The binder covered a surface of an MmcQ-like protein from Alteromonadales built mainly from strands and loops. The strands presented lysines and hydrophobic side chains, while the loops supplied aromatic rings and aspartates.

Target sequence: MNYEELKAYLLAKPFATLDFPFGDDVSVFKVKNKMFALVGTRNNVMMINLKCDPDEAAALCDIYSAITPGYHMDKKHWISLYFDGSVADSETMRLIDNSFNLVISKLSKKEQLSIRLLNHVT

Starting binder sequence: GPLEELKRLKKLFAEKKIPYKEAVKKVAEFAKELLRLVEEGKVKQPPMFKKVVKNLVKYVEEVGDDEEEEFLAQLNMFVAKLNELDEEYKRQ

Here is the predicted structure of the unmutated complex.
Amino acid sequence: MNYEELKAYLLAKPFATLDFPFGDDVSVFKVKNKMFALVGTRNNVMMINLKCDPDEAAALCDIYSAITPGYHMDKKHWISLYFDGSVADSETMRLIDNSFNLVISKLSKKEQLSIRLLNHVT
Amino acid sequence: GPLEELKRLKKLFAEKKIPYKEAVKKVAEFAKELLRLVEEGKVKQPPMFKKVVKNLVKYVEEVGDDEEEEFLAQLNMFVAKLNELDEEYKRQ
């Protein structure tokens, strides 16, 4: 998966926005003003930070050498996934979906309803 | 260095030693003062450092009540990026 494909998948999420608050080299994707994905490059490899359940985050870091505790993030609740070819695109998409769902679970019930309604229509 | 107060505030908040509203107020006061000093040339840093500090000021002025988890996530990234830029500047 290349950057443009990744960006398209992330921006397809309901109410997703893209911004660069930490400089041009980090793409920050938000839903309702909360970060759910950060895309950058480290050691010439594209990587994505995603919110993750702490128990799953620990398991993923044990399973995949390309998945580490979140770079510059709370390492208990965030992972970094490196696009080195070792993680299937379907797994990446699942982890993106999980990050998005974790973030929206903390929104108000009104905001969650708006997201569910937009998903149902589209 | 110029980020020691910000790092201290982040640590205190992360350890729940100061409440959310106090942390936001103190980070806002620090960020605005840092921006003023950078703009006046009294703190010398690359242009990207100033841009990121401006973004931090904007964020803390707009953040709402009961946004503790997001505030910590944002603060971690701001501190990490500003520290990275400061370290790169020191190596020149």

The 92-residue minibinder met this surface with helix 3, helix 4 and the loop between them. All structures and effects on binding were computed, not measured. Each trial made one edit to the baseline, meaning the best design up to that point.

## Trial 1: M77F

Binder M77, on helix 4, lay against target F22, L38, H72 and M73. Replacing it with phenylalanine was expected to reduce affinity. The ring reached target Y71 but left M73, and several contacts elsewhere disappeared, including a salt bridge from binder E69 to target K106. In this background, the rigid ring may have fitted only by shifting the binder.

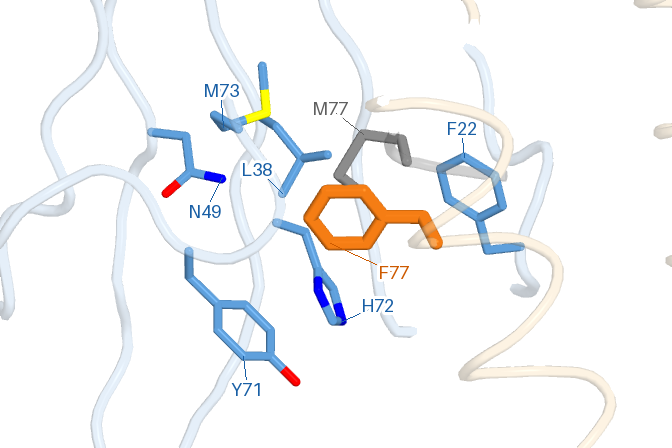
M77F, with the old side chain in gray, the new one in orange, and target F22, L38, Y71, H72 and M73 among the residues in blue. Dashes in these pictures mark polar contacts in a single prediction; the text follows the consensus of the predictions, so the two can differ.

## Trial 2: A80T

Threonine replaced binder A80, which rested on target H72 from helix 4. A large drop in affinity was predicted. T80 still touched H72, so the contacts offered no explanation, though a branched side chain may have been too bulky here.

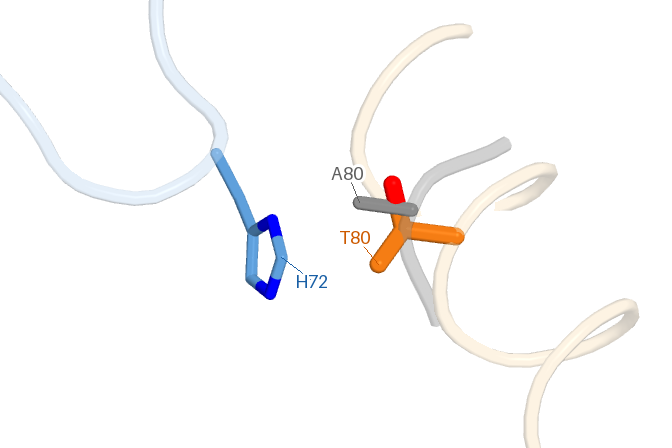
A80T beside target H72.

## Trial 3: Q74M

Binder Q74, a helix 4 residue touching target M35, became methionine. The edit was expected to reduce affinity. The methionine added target F22, but binder E70 lost its hold on target K34 and M35, and binder E69 parted from target K106. These losses probably outweighed the extra hydrophobic contact.

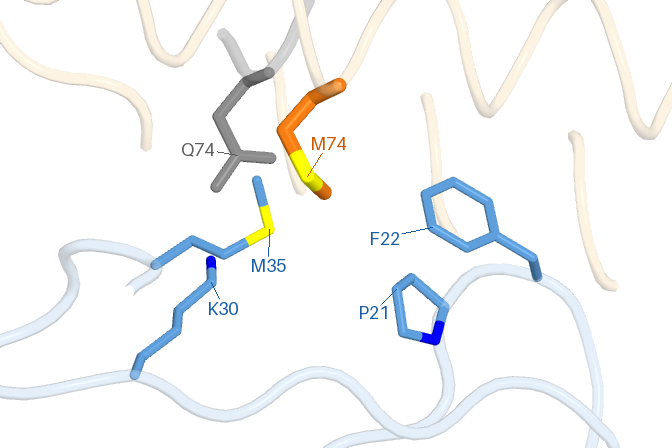
Q74M with target P21, F22, K30 and M35.

## Trial 4: A80G

This edit removed the methyl group with which binder A80 met target H72. It was expected to enhance affinity, and A80G entered the baseline. The glycine backbone hydrogen-bonded to H72, and binder E84 settled against target Y71 and H72. Having no side chain likely let the helix approach more closely, consistent with the penalty for threonine.

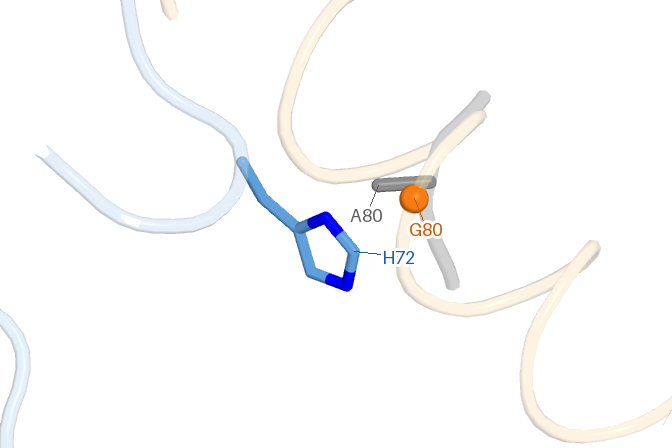
A80G beside target H72.

## Trial 5: N55D

On helix 3, binder N55 touched target P21 and hydrogen-bonded to its backbone. Aspartate in its place was expected to reduce affinity sharply. D55 stayed against P21 without the hydrogen bond, and binder E84 lost its new packing. An amide can donate a hydrogen bond to a backbone carbonyl and a carboxylate cannot, which probably explained the cost.

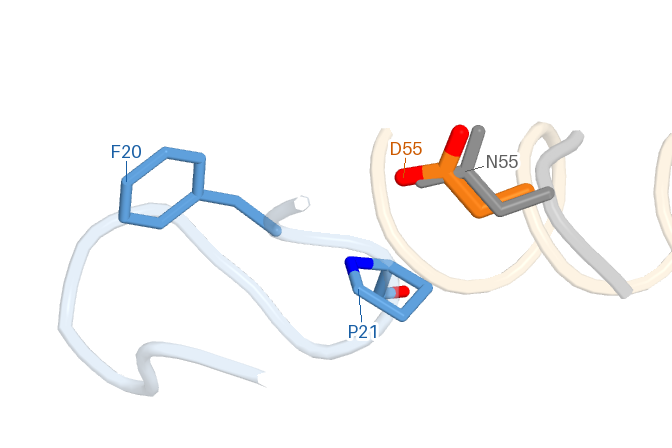
N55D with target F20 and P21.

## Trial 6: M77Y

Tyrosine took the place of binder M77 among target F22, L38, H72 and M73. Predicted affinity rose, and M77Y joined A80G in the baseline. Y77 kept those neighbours, reached target V26 and formed a backbone-to-backbone hydrogen bond with H72. The ring seemed to fill the pocket more fully. Since phenylalanine had fared poorly alongside A80, G80 may have helped an aromatic residue fit.

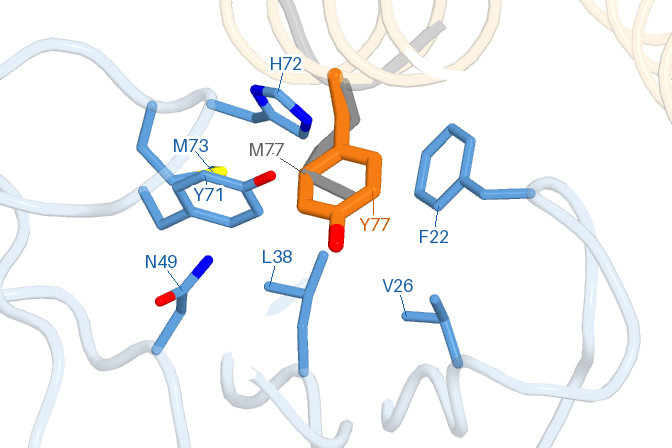
M77Y among target F22, V26, L38, H72 and M73.

## Trial 7: E70M

Binder E70, early in helix 4, lay along target K34 and hydrogen-bonded to the backbone of target M35. With methionine there, affinity was expected to fall steeply. M70 touched both residues but made no hydrogen bond, suggesting that packing could not substitute for the carboxylate.

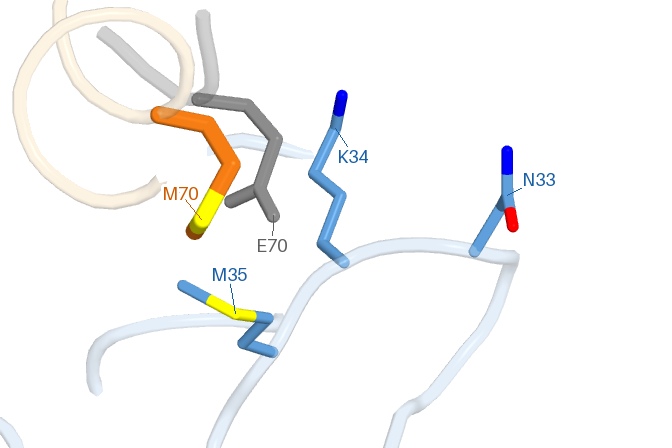
E70M with target N33, K34 and M35.

## Trial 8: F78Y

A hydroxyl was added to binder F78, which faced target P21 and F22 from helix 4. Expected affinity scarcely moved, and the baseline kept F78. Tyrosine had the same partners, so its hydroxyl apparently added nothing useful.

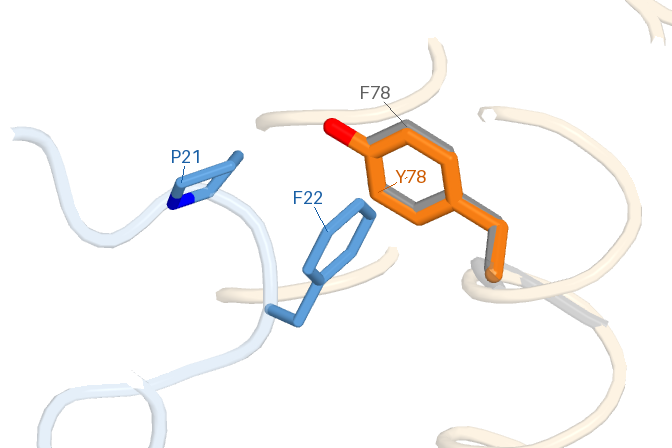
F78Y against target P21 and F22.

## Trial 9: F78V

Valine replaced the same binder ring beside target P21 and F22. Affinity was expected to stay about the same, so F78 remained. V78 touched only F22, while binder K81 gained a hydrogen bond to that residue's backbone. A large ring seemed dispensable at position 78.

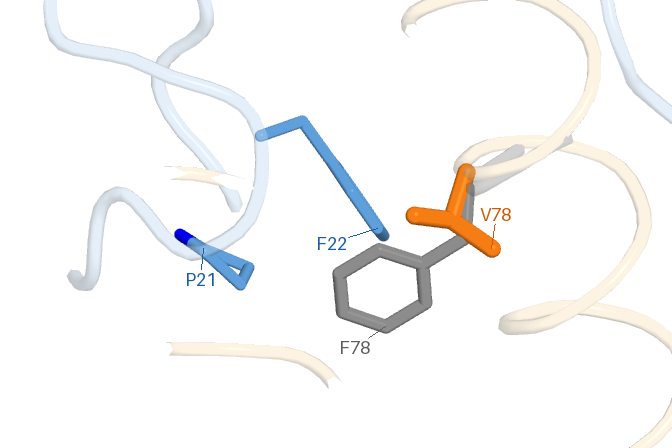
F78V with target P21 and F22.

## Trial 10: E67W

Binder E67, in the loop before helix 4, formed a salt bridge with target K34. Changing it to tryptophan was expected to reduce affinity greatly. The indole lay against target N33 and K34, but the salt bridge was gone and binder V52 left target F22. Added bulk apparently did not repay the lost charge pair.

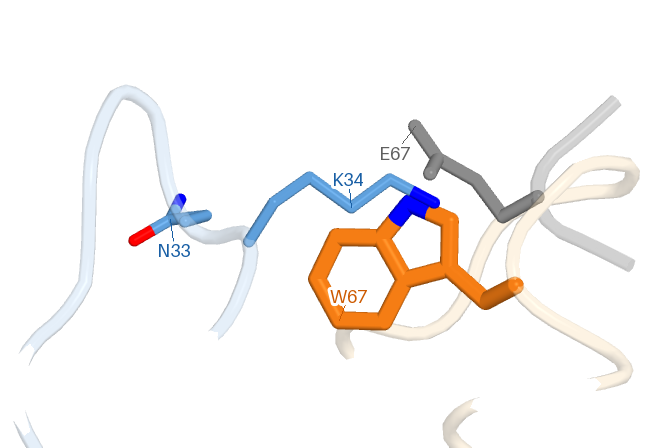
E67W beside target N33 and K34.

## Trial 11: E69Q

Glutamine replaced binder E69, the helix 4 residue salt-bridged to target K51. The expected loss of affinity was large. Q69 only grazed target D74 and H77, and binder M48, V52 and E70 all lost packing contacts. The charge pair had probably helped hold the binder in position.

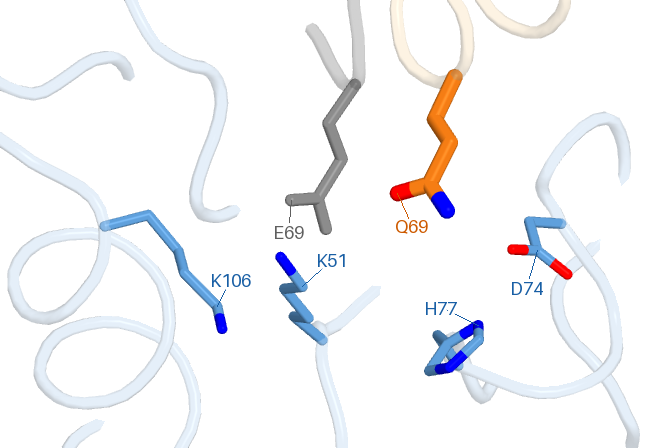
E69Q with target K51, D74, H77 and K106.

## Trial 12: N76D

Binder N76, on helix 4, just brushed target H72, M73 and D74. Aspartate was expected to leave affinity essentially unchanged and was not carried forward. Its contacts were equally faint, perhaps too faint for the new charge to matter.

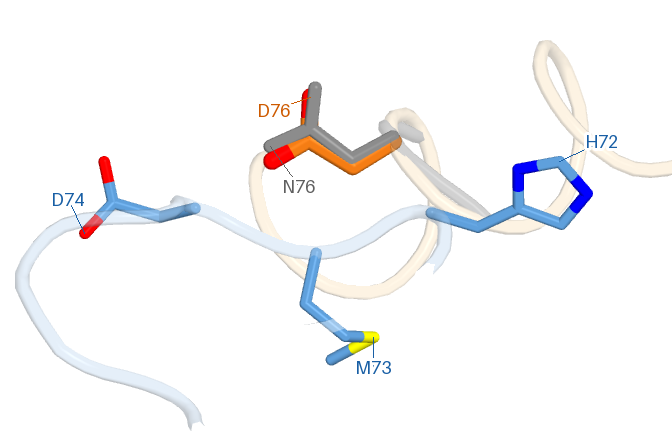
N76D near target H72, M73 and D74.

## Trial 13: Y77F

The edit removed the hydroxyl from binder Y77, which sat among target F22, V26, L38, H72 and M73. Predicted affinity held about level, and Y77 stayed. Phenylalanine kept all these contacts and the backbone hydrogen bond, suggesting that the ring mattered more than the hydroxyl. This variant differed from that of trial 1 only by G80, so the value of an aromatic residue at 77 appeared to depend on position 80.

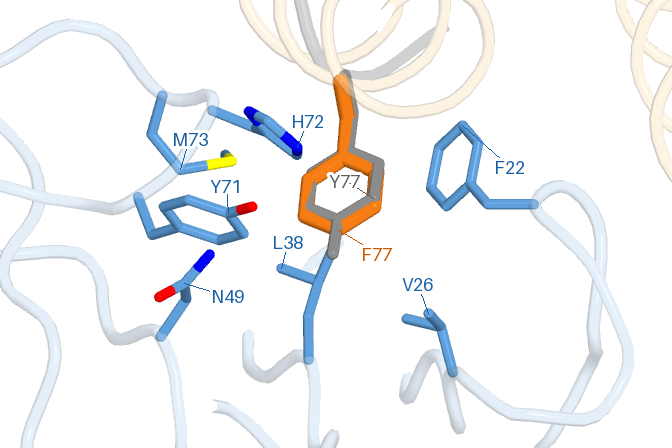
Y77F among target F22, V26, L38, H72 and M73.

## Trial 14: E69N

Binder E69, the partner of target K51, was shortened to a neutral asparagine. This was expected to reduce affinity severely. N69 made only glancing contact with target D74, and binder E70 lost its hydrogen bond to target M35. Both amides had now given up the salt bridge, pointing to charge as the likely requirement.

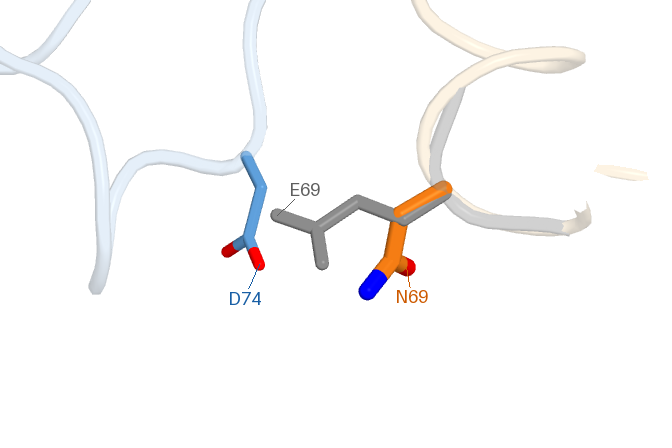
E69N near target D74, with the old binder laid onto the new pose.

## Trial 15: N76Q

Glutamine lengthened binder N76 at the fringe of target H72, M73 and D74. No appreciable change in affinity was expected, and the baseline stood. Q76 came to rest on M73, but its polar tip may have gained little from that hydrophobic neighbour.

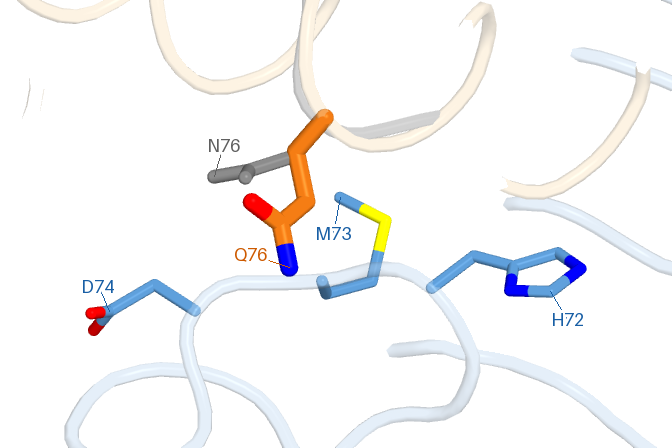
N76Q with target H72, M73 and D74.

## Trial 16: E67Q

Binder E67, paired with target K34, became glutamine, which is similar in shape but uncharged. Predicted affinity dropped substantially. A hydrogen bond to K34 replaced the salt bridge, and no other contact changed. Together with E67W, this suggested that the negative charge itself mattered.

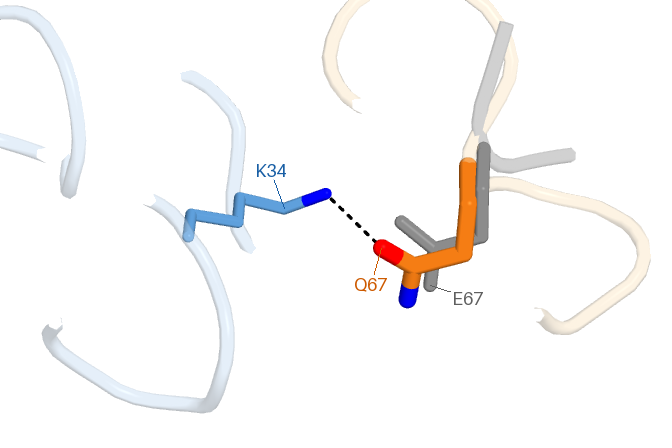
E67Q beside target K34.

## Trial 17: E70F

Phenylalanine replaced binder E70 against target K34 and the M35 backbone. A large reduction in affinity was expected. The ring touched target K34, M35 and W78, but the backbone hydrogen bond vanished, and binder D66 took over from E67 in the salt bridge to K34. As with methionine, nonpolar contact seemed a poor exchange for the polar bond.

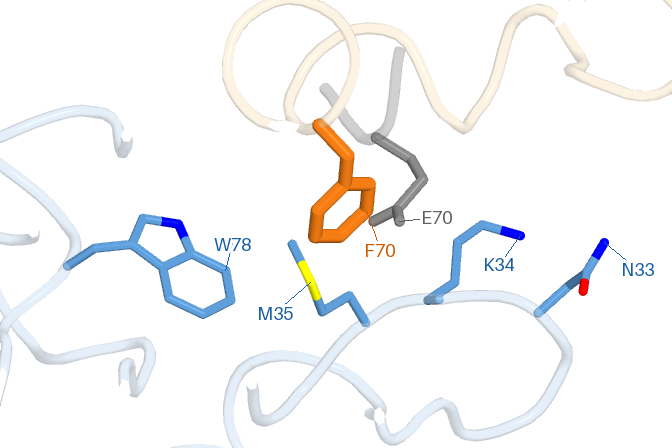
E70F with target N33, K34, M35 and W78.

## Trial 18: Q74L

Leucine was placed at binder Q74, next to target M35. The edit was expected to reduce affinity. L74 also reached target F22, while binder E70 lost its contacts with target K34 and M35. Q74M had made the same trade, hinting that a hydrophobic residue here drew the helix out of its favoured position.

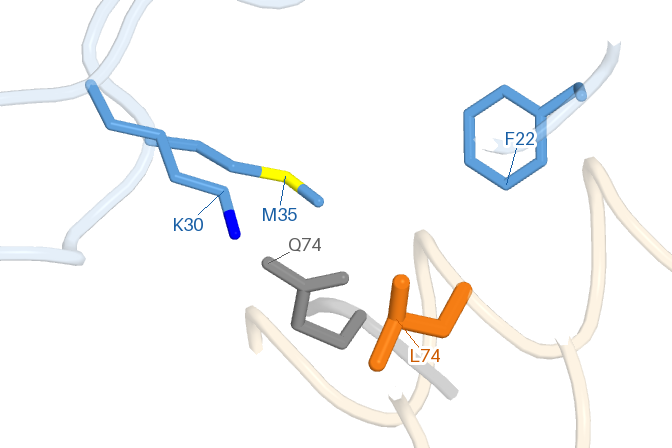
Q74L with target F22, K30 and M35.

## Trial 19: N76L

Binder N76, still only skimming target H72, M73 and D74, became leucine. This was expected to enhance affinity, and N76L entered the baseline. L76 sat against M73 and D74. A nonpolar side chain probably suited the target methionine better than asparagine, aspartate or glutamine had.

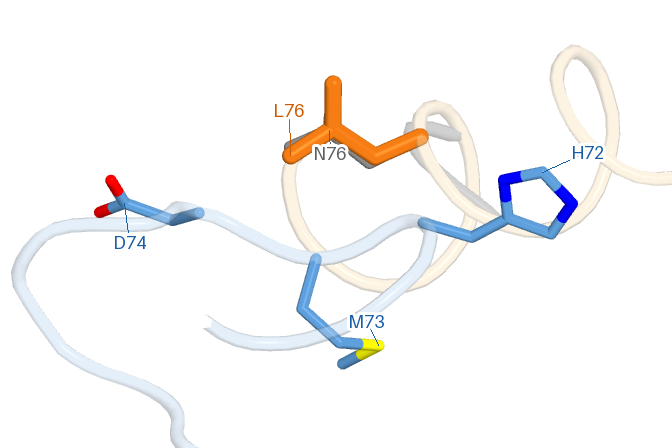
N76L with target H72, M73 and D74.

## The resulting design

The best design carried A80G, M77Y and N76L. Its predicted affinity was far better than that of the start, and its interface was modelled with confidence.

Final binder sequence: GPLEELKRLKKLFAEKKIPYKEAVKKVAEFAKELLRLVEEGKVKQPPMFKKVVKNLVKYVEEVGDDEEEEFLAQLLYFVGKLNELDEEYKRQ

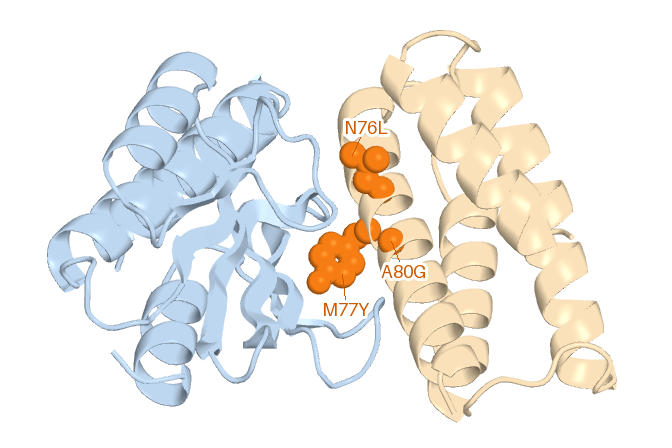
The whole final complex, with the target in pale blue, the binder in pale orange and the side chains that differ from the start as orange spheres.

## What this target wants

The predictions favoured a hydrophobic centre held in place by specific polar contacts. At the centre, binder position 77 did best with tyrosine or phenylalanine among target F22, V26, L38, H72 and M73, provided that position 80 was glycine. Leucine was preferred at binder 76, against target M73, whereas binder 78 accepted phenylalanine, tyrosine or valine.

Around this centre, the predictions favoured binder E67 and E69 for salt bridges to target K34 and K51, binder E70 for a hydrogen bond to the target M35 backbone, and binder N55 as a donor to the target P21 backbone. Binder M48, V52, K81 and E84 also lined the interface, but their preferences went untested.

The changes to avoid were removing the charge at binder 67, 69 or 70, placing aspartate at 55, and enlarging 80 to threonine, all of which carried large predicted costs. Hydrophobic replacements for binder Q74 were also disfavoured. Extra packing was not expected to help where it displaced one of the key polar contacts.